# Designing a minibinder for a truncated hemoglobin

The target is a group 1 truncated hemoglobin from Myxococcia, possibly one domain of the full protein.

Target sequence: MSDFQSLGGEETLRPIIRSFIDRVYNDTIIGFFFMSIDKEQLIQREFEFAAQHLGAPITYTGTPIAQAHQKHPINNGHFHRRMWLLEQTLREHHVDEAIIERWLAHNKAFLKAVTNGMDCQD

The 93-residue starting minibinder: SRLLEEMLRFFRRELGEEESEYAEELMELLEELVEEAEEVGEEDAEEFAEEARFFIELAKFVEYAKEQGVSNEDIAKLFIPSIRNFLERIRRR

The two are predicted to dock like this:
Amino acid sequence: MSDFQSLGGEETLRPIIRSFIDRVYNDTIIGFFFMSIDKEQLIQREFEFAAQHLGAPITYTGTPIAQAHQKHPINNGHFHRRMWLLEQTLREHHVDEAIIERWLAHNKAFLKAVTNGMDCQD
Amino acid sequence: SRLLEEMLRFFRRELGEEESEYAEELMELLEELVEEAEEVGEEDAEEFAEEARFFIELAKFVEYAKEQGVSNEDIAKLFIPSIRNFLERIRRR
């Protein structure tokens, strides 16, 4: 059984993603970077990204958000702030610890792939 | 304003050991924020409690980020735009 199915499928995941994006959008530290992005479009992209990594039969159709809307250099600080907000959201929704760990691990792997192709060399 | 001064001391201690133009810029912005807050005045107990919770949350994130291996420079780079934007809003009223 995939983590997507264990979590409760789309009906469970979508509210979690909206809660996460609300938190990111309103974050005092990184919310500024997202002010020009349509919130509903961001929610849909994050839903597809999460669902795919959780094992749902969904193909991610968008450009990675970090690459599409770059107004400031992407670095470890930005990504780890996003990860920190995600973890808090998942715990607030009582997501199983094992699912949280795999979810965060998938995001860390994505960071390594993105930073190899990004403008930040440090 | 006292809470903001403790926030400045915390960031100076945790981020100021690194010789970085970004850490220095962050310290200057935080000092400006303390100065602006003194001009406005804040004696509201509820507002003070909200500031305390915000500072605690930021301190926890800084500790988390350092444990994850995020450099002090990258932490400073992350905070500078938000602090600058906040200062601009205060100055406009």

The site includes target loop residues D27, T28, I29, I30 and N75, and helical residues F32, N76, G77, H78, H80, R81, M83, W84, E87 and K108. The binder faces it mainly with helices 3 and 4. All structures here are computed, so every binding effect is a prediction rather than a measurement.

Each variant is compared with its parent, the best design so far. Edits always name binder residues.

## Y64I

What does isoleucine do in place of this helix 3 tyrosine?

Result: Predicted affinity falls. The parent's Y64 rests against target H80 and W84, whereas the variant has no reliable pose. A short, branched side chain probably cannot cover those rings as tyrosine does.

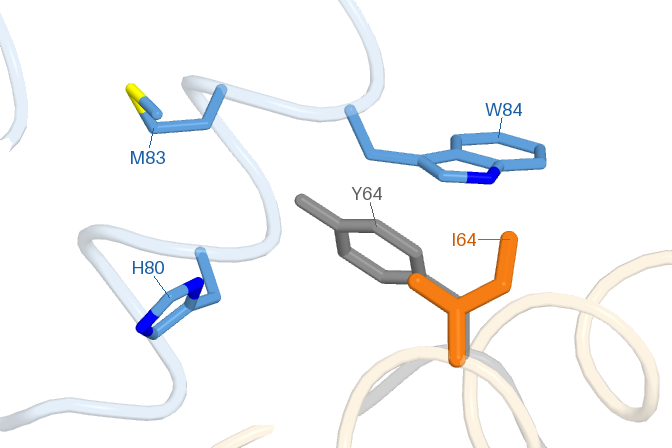
Y64I overlaid on the parent's pose near target H80, M83 and W84, with the old side chain gray, the new one orange and target residues blue. Here and below, any dashes link polar atoms that lie close in one sampled model; the text goes by what most predictions agree on, which may be fewer bonds.

## F54M, F61L and D74T

How does the binder respond to two nonaromatic replacements in helix 3 and a threonine in helix 4?

Result: Computed binding goes down. In the parent, F54 meets target T28, F61 meets H80, R81 and W84, and D74 meets N75. Losing two broad rings may matter, but the variant's placement is uncertain and no edit is isolated.

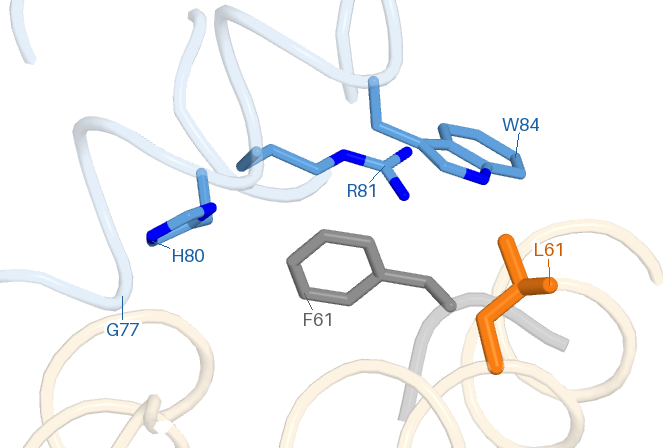
F61L overlaid on the parent's pose near target H80, R81 and W84.

## G41A and S82A

What follows from placing alanines in helices 2 and 4?

Result: Predicted affinity rises sharply, and this variant becomes the parent. Position 41 makes no steady target contact, while A82 touches target I29 as serine did. Binder P81 gains target F32, and binder F61 loses W84. Alanine favors helices and suits a nonpolar neighbor like I29, so either edit could contribute.

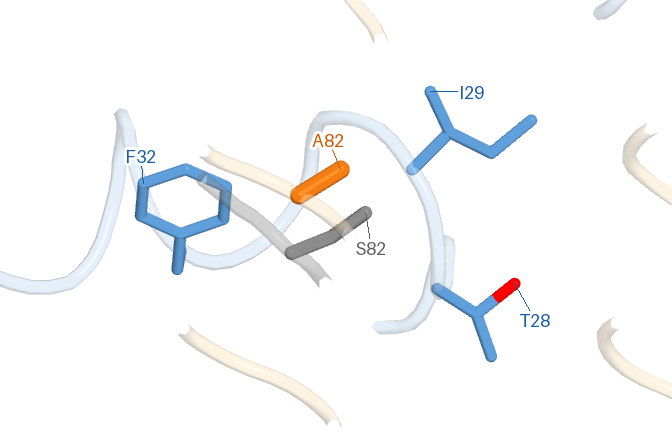
S82A beside target T28, I29 and F32.

## F11L, P81A and N85H

What happens with leucine in helix 1 plus alanine and histidine in helix 4?

Result: The predicted effect is strongly negative. Position 11 remains without steady contact. A81 only grazes target F32 and F33, where proline packed against F32, while H85 keeps asparagine's F32 contact. Binder F61 regains W84, but binder E57 loses its salt bridge to target R81. Weaker packing and the lost charge pair may both count.

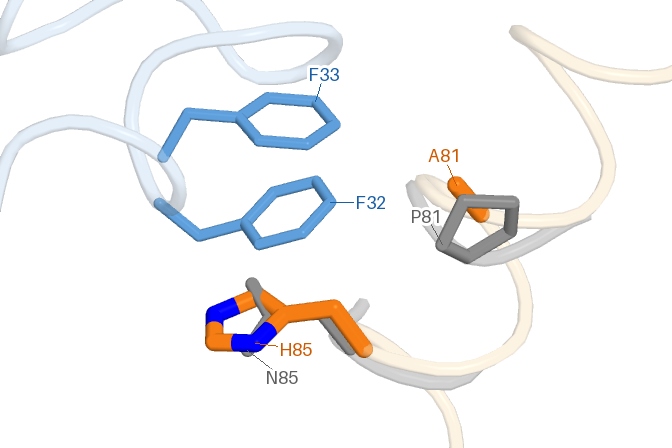
P81A and N85H near target F32 and F33.

## F54Y and Y64N

How does helix 3 fare with one hydroxyl added and one ring replaced by an amide?

Result: Computed binding drops steeply. No dependable pose shows what becomes of the contacts from F54 to target T28, or from Y64 to H80 and W84. Removing the ring at 64 again looks costly, though F54Y may share responsibility.

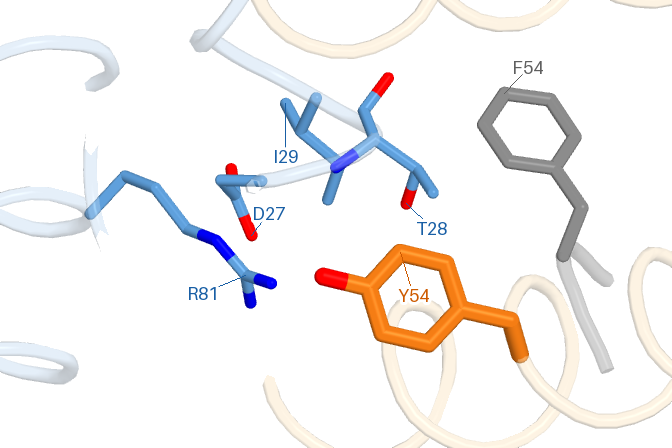
F54Y overlaid on the parent's pose near target T28 and I29.

## E57K and Y64R

What do two positive charges on helix 3 do?

Result: They are expected to hurt greatly, and the binder's placement becomes unclear. E57 normally pairs with target R81, which lysine would likely repel. Arginine also replaces the tyrosine ring lying against target H80 and W84.

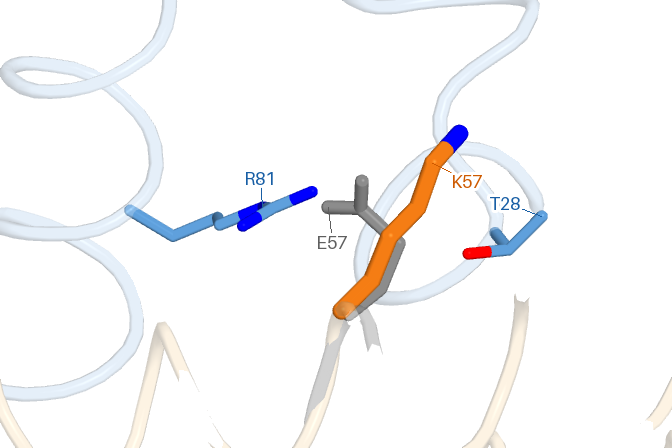
E57K overlaid on the parent's pose near target T28 and R81.

## V70I and N85D

What comes of enlarging a loop valine and adding an acid to helix 4?

Result: Predicted affinity falls. I70 keeps valine's contact with target H80 but loses N76, and binder D74 loses N75. D85 still meets target F32, although a negative charge may be a poor partner for that nonpolar ring.

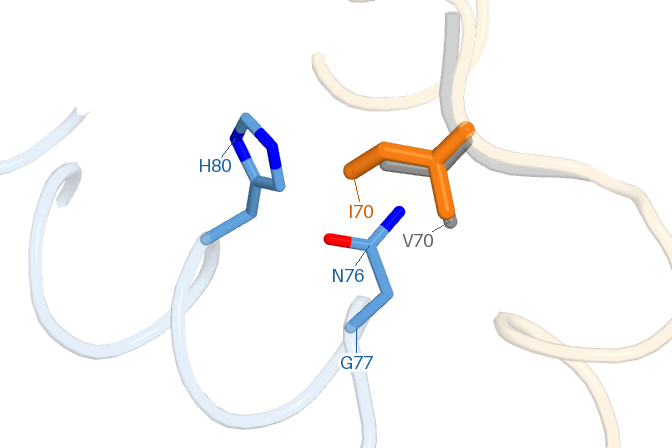
V70I beside target N76, G77 and H80.

## Y64I and L78W

How does isoleucine at 64 combine with tryptophan in helix 4?

Result: The predicted effect is strongly negative, with no trustworthy pose. Y64I again removes the ring facing target H80 and W84. L78 sits among target I29, G77 and H78, where tryptophan may be too bulky.

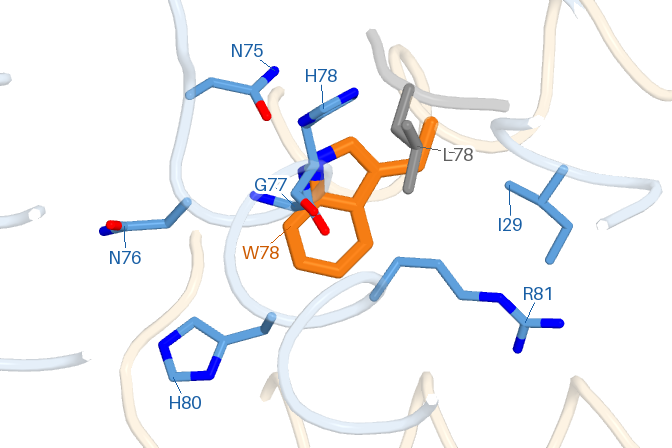
L78W overlaid on the parent's pose near target I29, G77 and H78.

## N85H

What does this helix 4 histidine do alone?

Result: Computed binding goes down substantially. Asparagine packs against target F32, but histidine only brushes F32 and M35. Binder F61 regains W84, evidently without compensating. In this parent, the larger side chain seems to sit poorly.

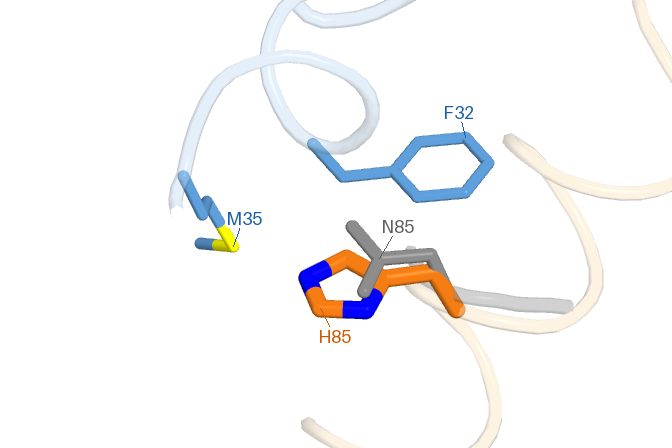
N85H near target F32 and M35.

## E57Y, F61Q and P81K

What if helix 3 gains one ring and loses another, while lysine replaces the helix 4 proline?

Result: Predicted affinity falls sharply, leaving the binding geometry unresolved. The edits remove the acid paired with target R81, the ring against H80 and R81, and the proline against F32. Any of these losses could matter.

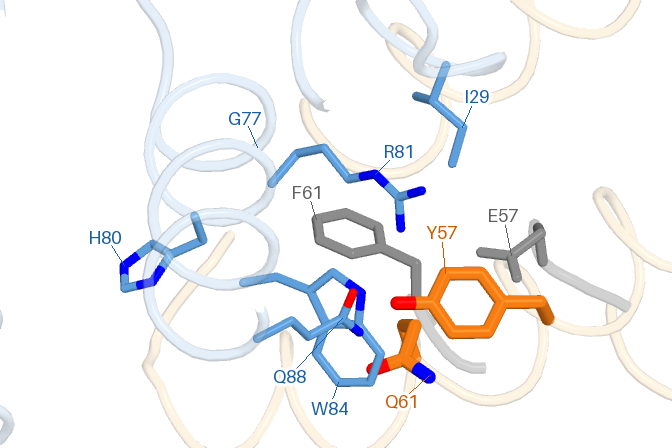
E57Y and F61Q overlaid on the parent's pose near target H80, R81 and W84.

## F86Q

How does a polar glutamine perform in place of this helix 4 phenylalanine?

Result: Computed binding goes up, and the edit is carried forward. Neither side chain steadily touches the target. Binder V70 loses target N76, and binder D74 leaves N75; in this new parent it hydrogen-bonds to N76. The contacts do not clearly explain the gain, which may be indirect.

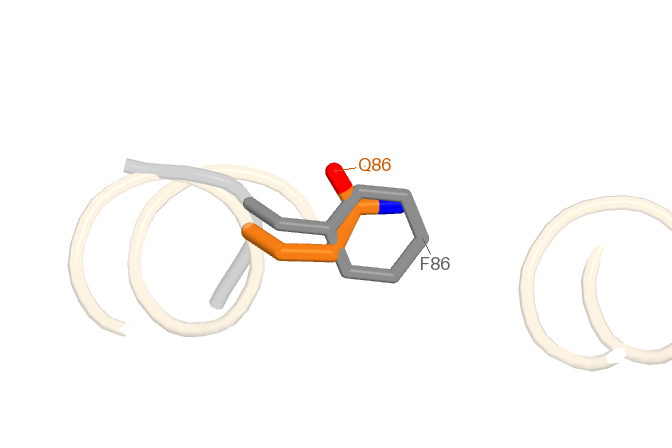
F86Q, with no target residue close enough to draw.

## F61S, F79Y and N85V

What follows from serine in helix 3 with tyrosine and valine in helix 4?

Result: The combination is expected to hurt badly, and its pose is uncertain. Serine probably cannot replace F61's coverage of target H80 and R81. Tyrosine adds a polar group to the ring facing I29, and valine changes F32's neighbor, so the cause remains open.

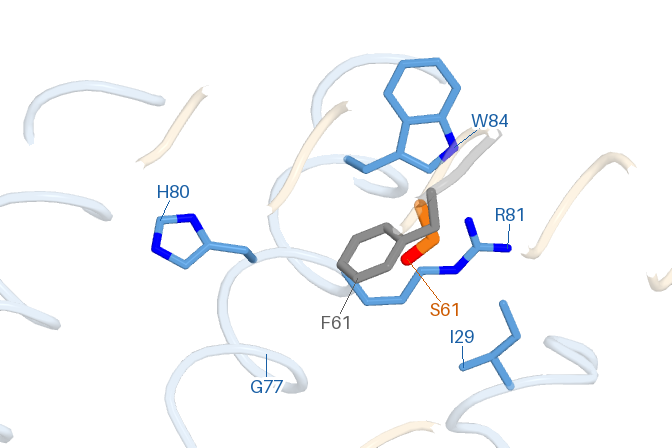
F61S near target H80, R81 and W84.

## L58M, V70F and D74N

How do methionine in helix 3, a loop phenylalanine and a neutral amide in helix 4 work together?

Result: Computed binding drops steeply. M58 retains target I29, which binder F54 now also touches. F70 extends beyond H80 to N76 and G77, but binder Y64 and Q68 both lose H80. N74 lacks aspartate's hydrogen bond to N76 and only skims the surface. The bulky loop ring may displace useful neighbors.

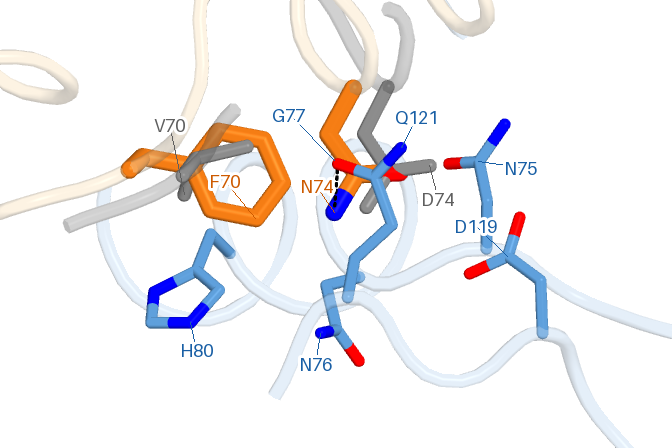
V70F and D74N near target N75, N76, G77 and H80.

## E57T and Q68S

What happens when two long polar side chains in helix 3 are shortened?

Result: The predicted effect is strongly negative. T57 touches target I29 but gives up the R81 salt bridge. S68 scarcely reaches H80 and loses glutamine's hydrogen bond to K108. Both replacements appear too short to preserve the original partnerships.

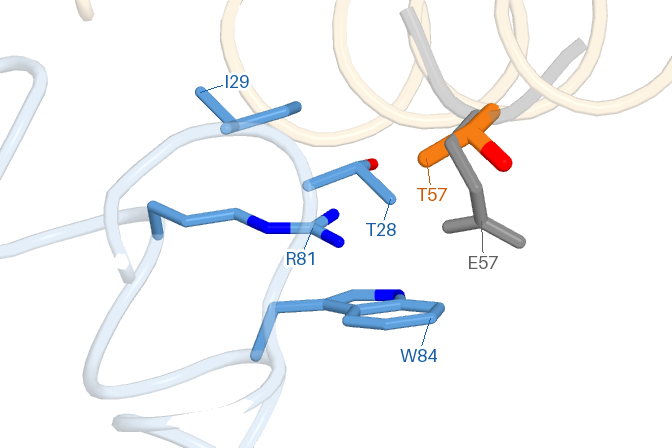
E57T near target T28, I29 and R81.

## E51Y and A59V

What do a tyrosine and a valine bring to helix 3?

Result: Predicted affinity is essentially unchanged, so the parent stays. Neither position steadily contacts the target before or after, which probably explains the tolerance.

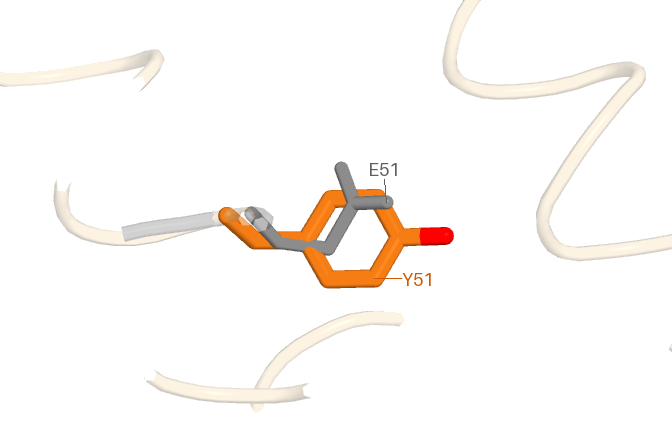
E51Y, with no target residue close enough to draw.

## F54R, E57F and Q68A

How does helix 3 respond to arginine, phenylalanine and alanine together?

Result: Computed binding goes down greatly, and no convincing pose emerges. The edits remove the ring against target T28, the acid paired with R81 and the amide bonded to K108. Arginine at 54 might also repel target R81.

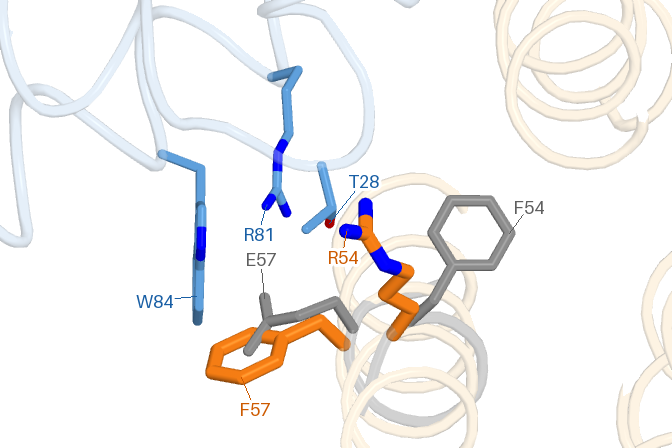
E57F and F54R overlaid on the parent's pose near target T28, R81 and W84.

## L78H, A82L and N85M

What comes of changing three positions along helix 4?

Result: Predicted affinity falls sharply, with no secure placement. The parent's L78 and A82 both meet target I29, and N85 meets F32. Histidine may be too polar for this patch, or leucine too large at 82; the methionine's share is unknown.

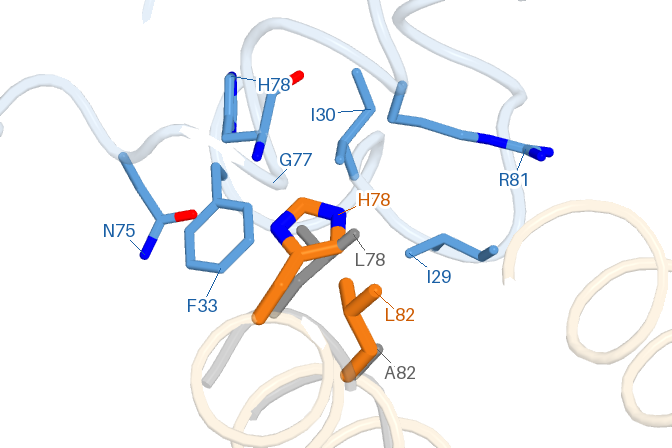
L78H and A82L overlaid on the parent's pose near target I29, G77 and H78.

## L58M, K77E and N85H

How does methionine in helix 3 combine with a charge reversal and histidine in helix 4?

Result: The predicted effect is positive, and all three edits are kept. M58 holds target I29, and binder F54 gains I29, as in the other L58M variant. E77, like lysine, only grazes N75. H85 packs against F32 as asparagine did. Since N85H alone was expected to hurt an earlier parent, its effect may depend on the surrounding edits; none can take sole credit here.

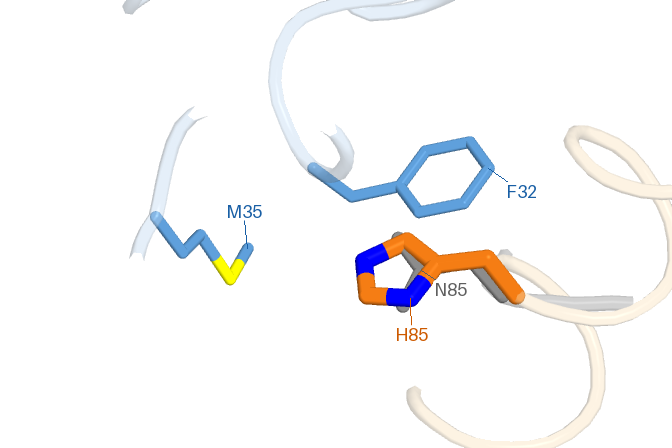
N85H beside target F32 and M35.

## The resulting design

The best design carries G41A, L58M, K77E, S82A, N85H and F86Q. Its computed binding is far better than the start's, and its modeled interface is confident.

Final sequence: SRLLEEMLRFFRRELGEEESEYAEELMELLEELVEEAEEVAEEDAEEFAEEARFFIEMAKFVEYAKEQGVSNEDIAELFIPAIRHQLERIRRR

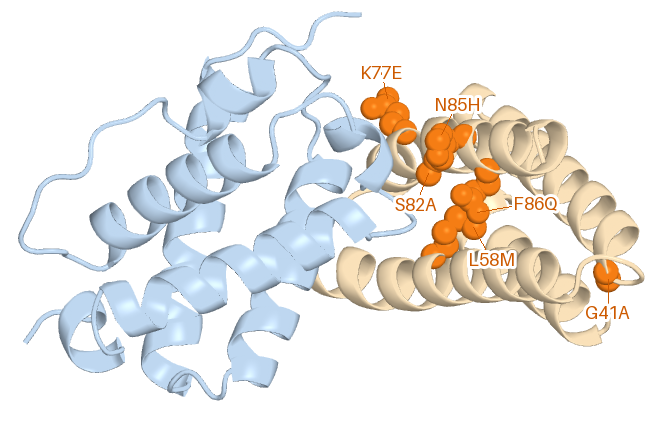
The final complex, with the target pale blue, the binder pale orange and side chains differing from the start as orange spheres.

## What this target wants

The predictions favor nonpolar packing around target I29, supplied by binder F54, M58, L78, F79 and a small A82. They also favor aromatic rings at binder 61, against target H80 and R81, and at 64, against H80 and W84, with a compact V70 beside H80.

The favored polar partners are binder E57 for target R81, Q68 for K108 and D74 for N76. Target F32 accepts asparagine or, in some contexts, histidine at binder 85.

The predictions discourage removing those rings, shortening or neutralizing the polar partners, and adding bulk at 70, 78 or 82. Most of these warnings come from combined edits, so they are tentative for any single position. Positions without target contact also deserve attention, since F86Q raises predicted affinity on its own.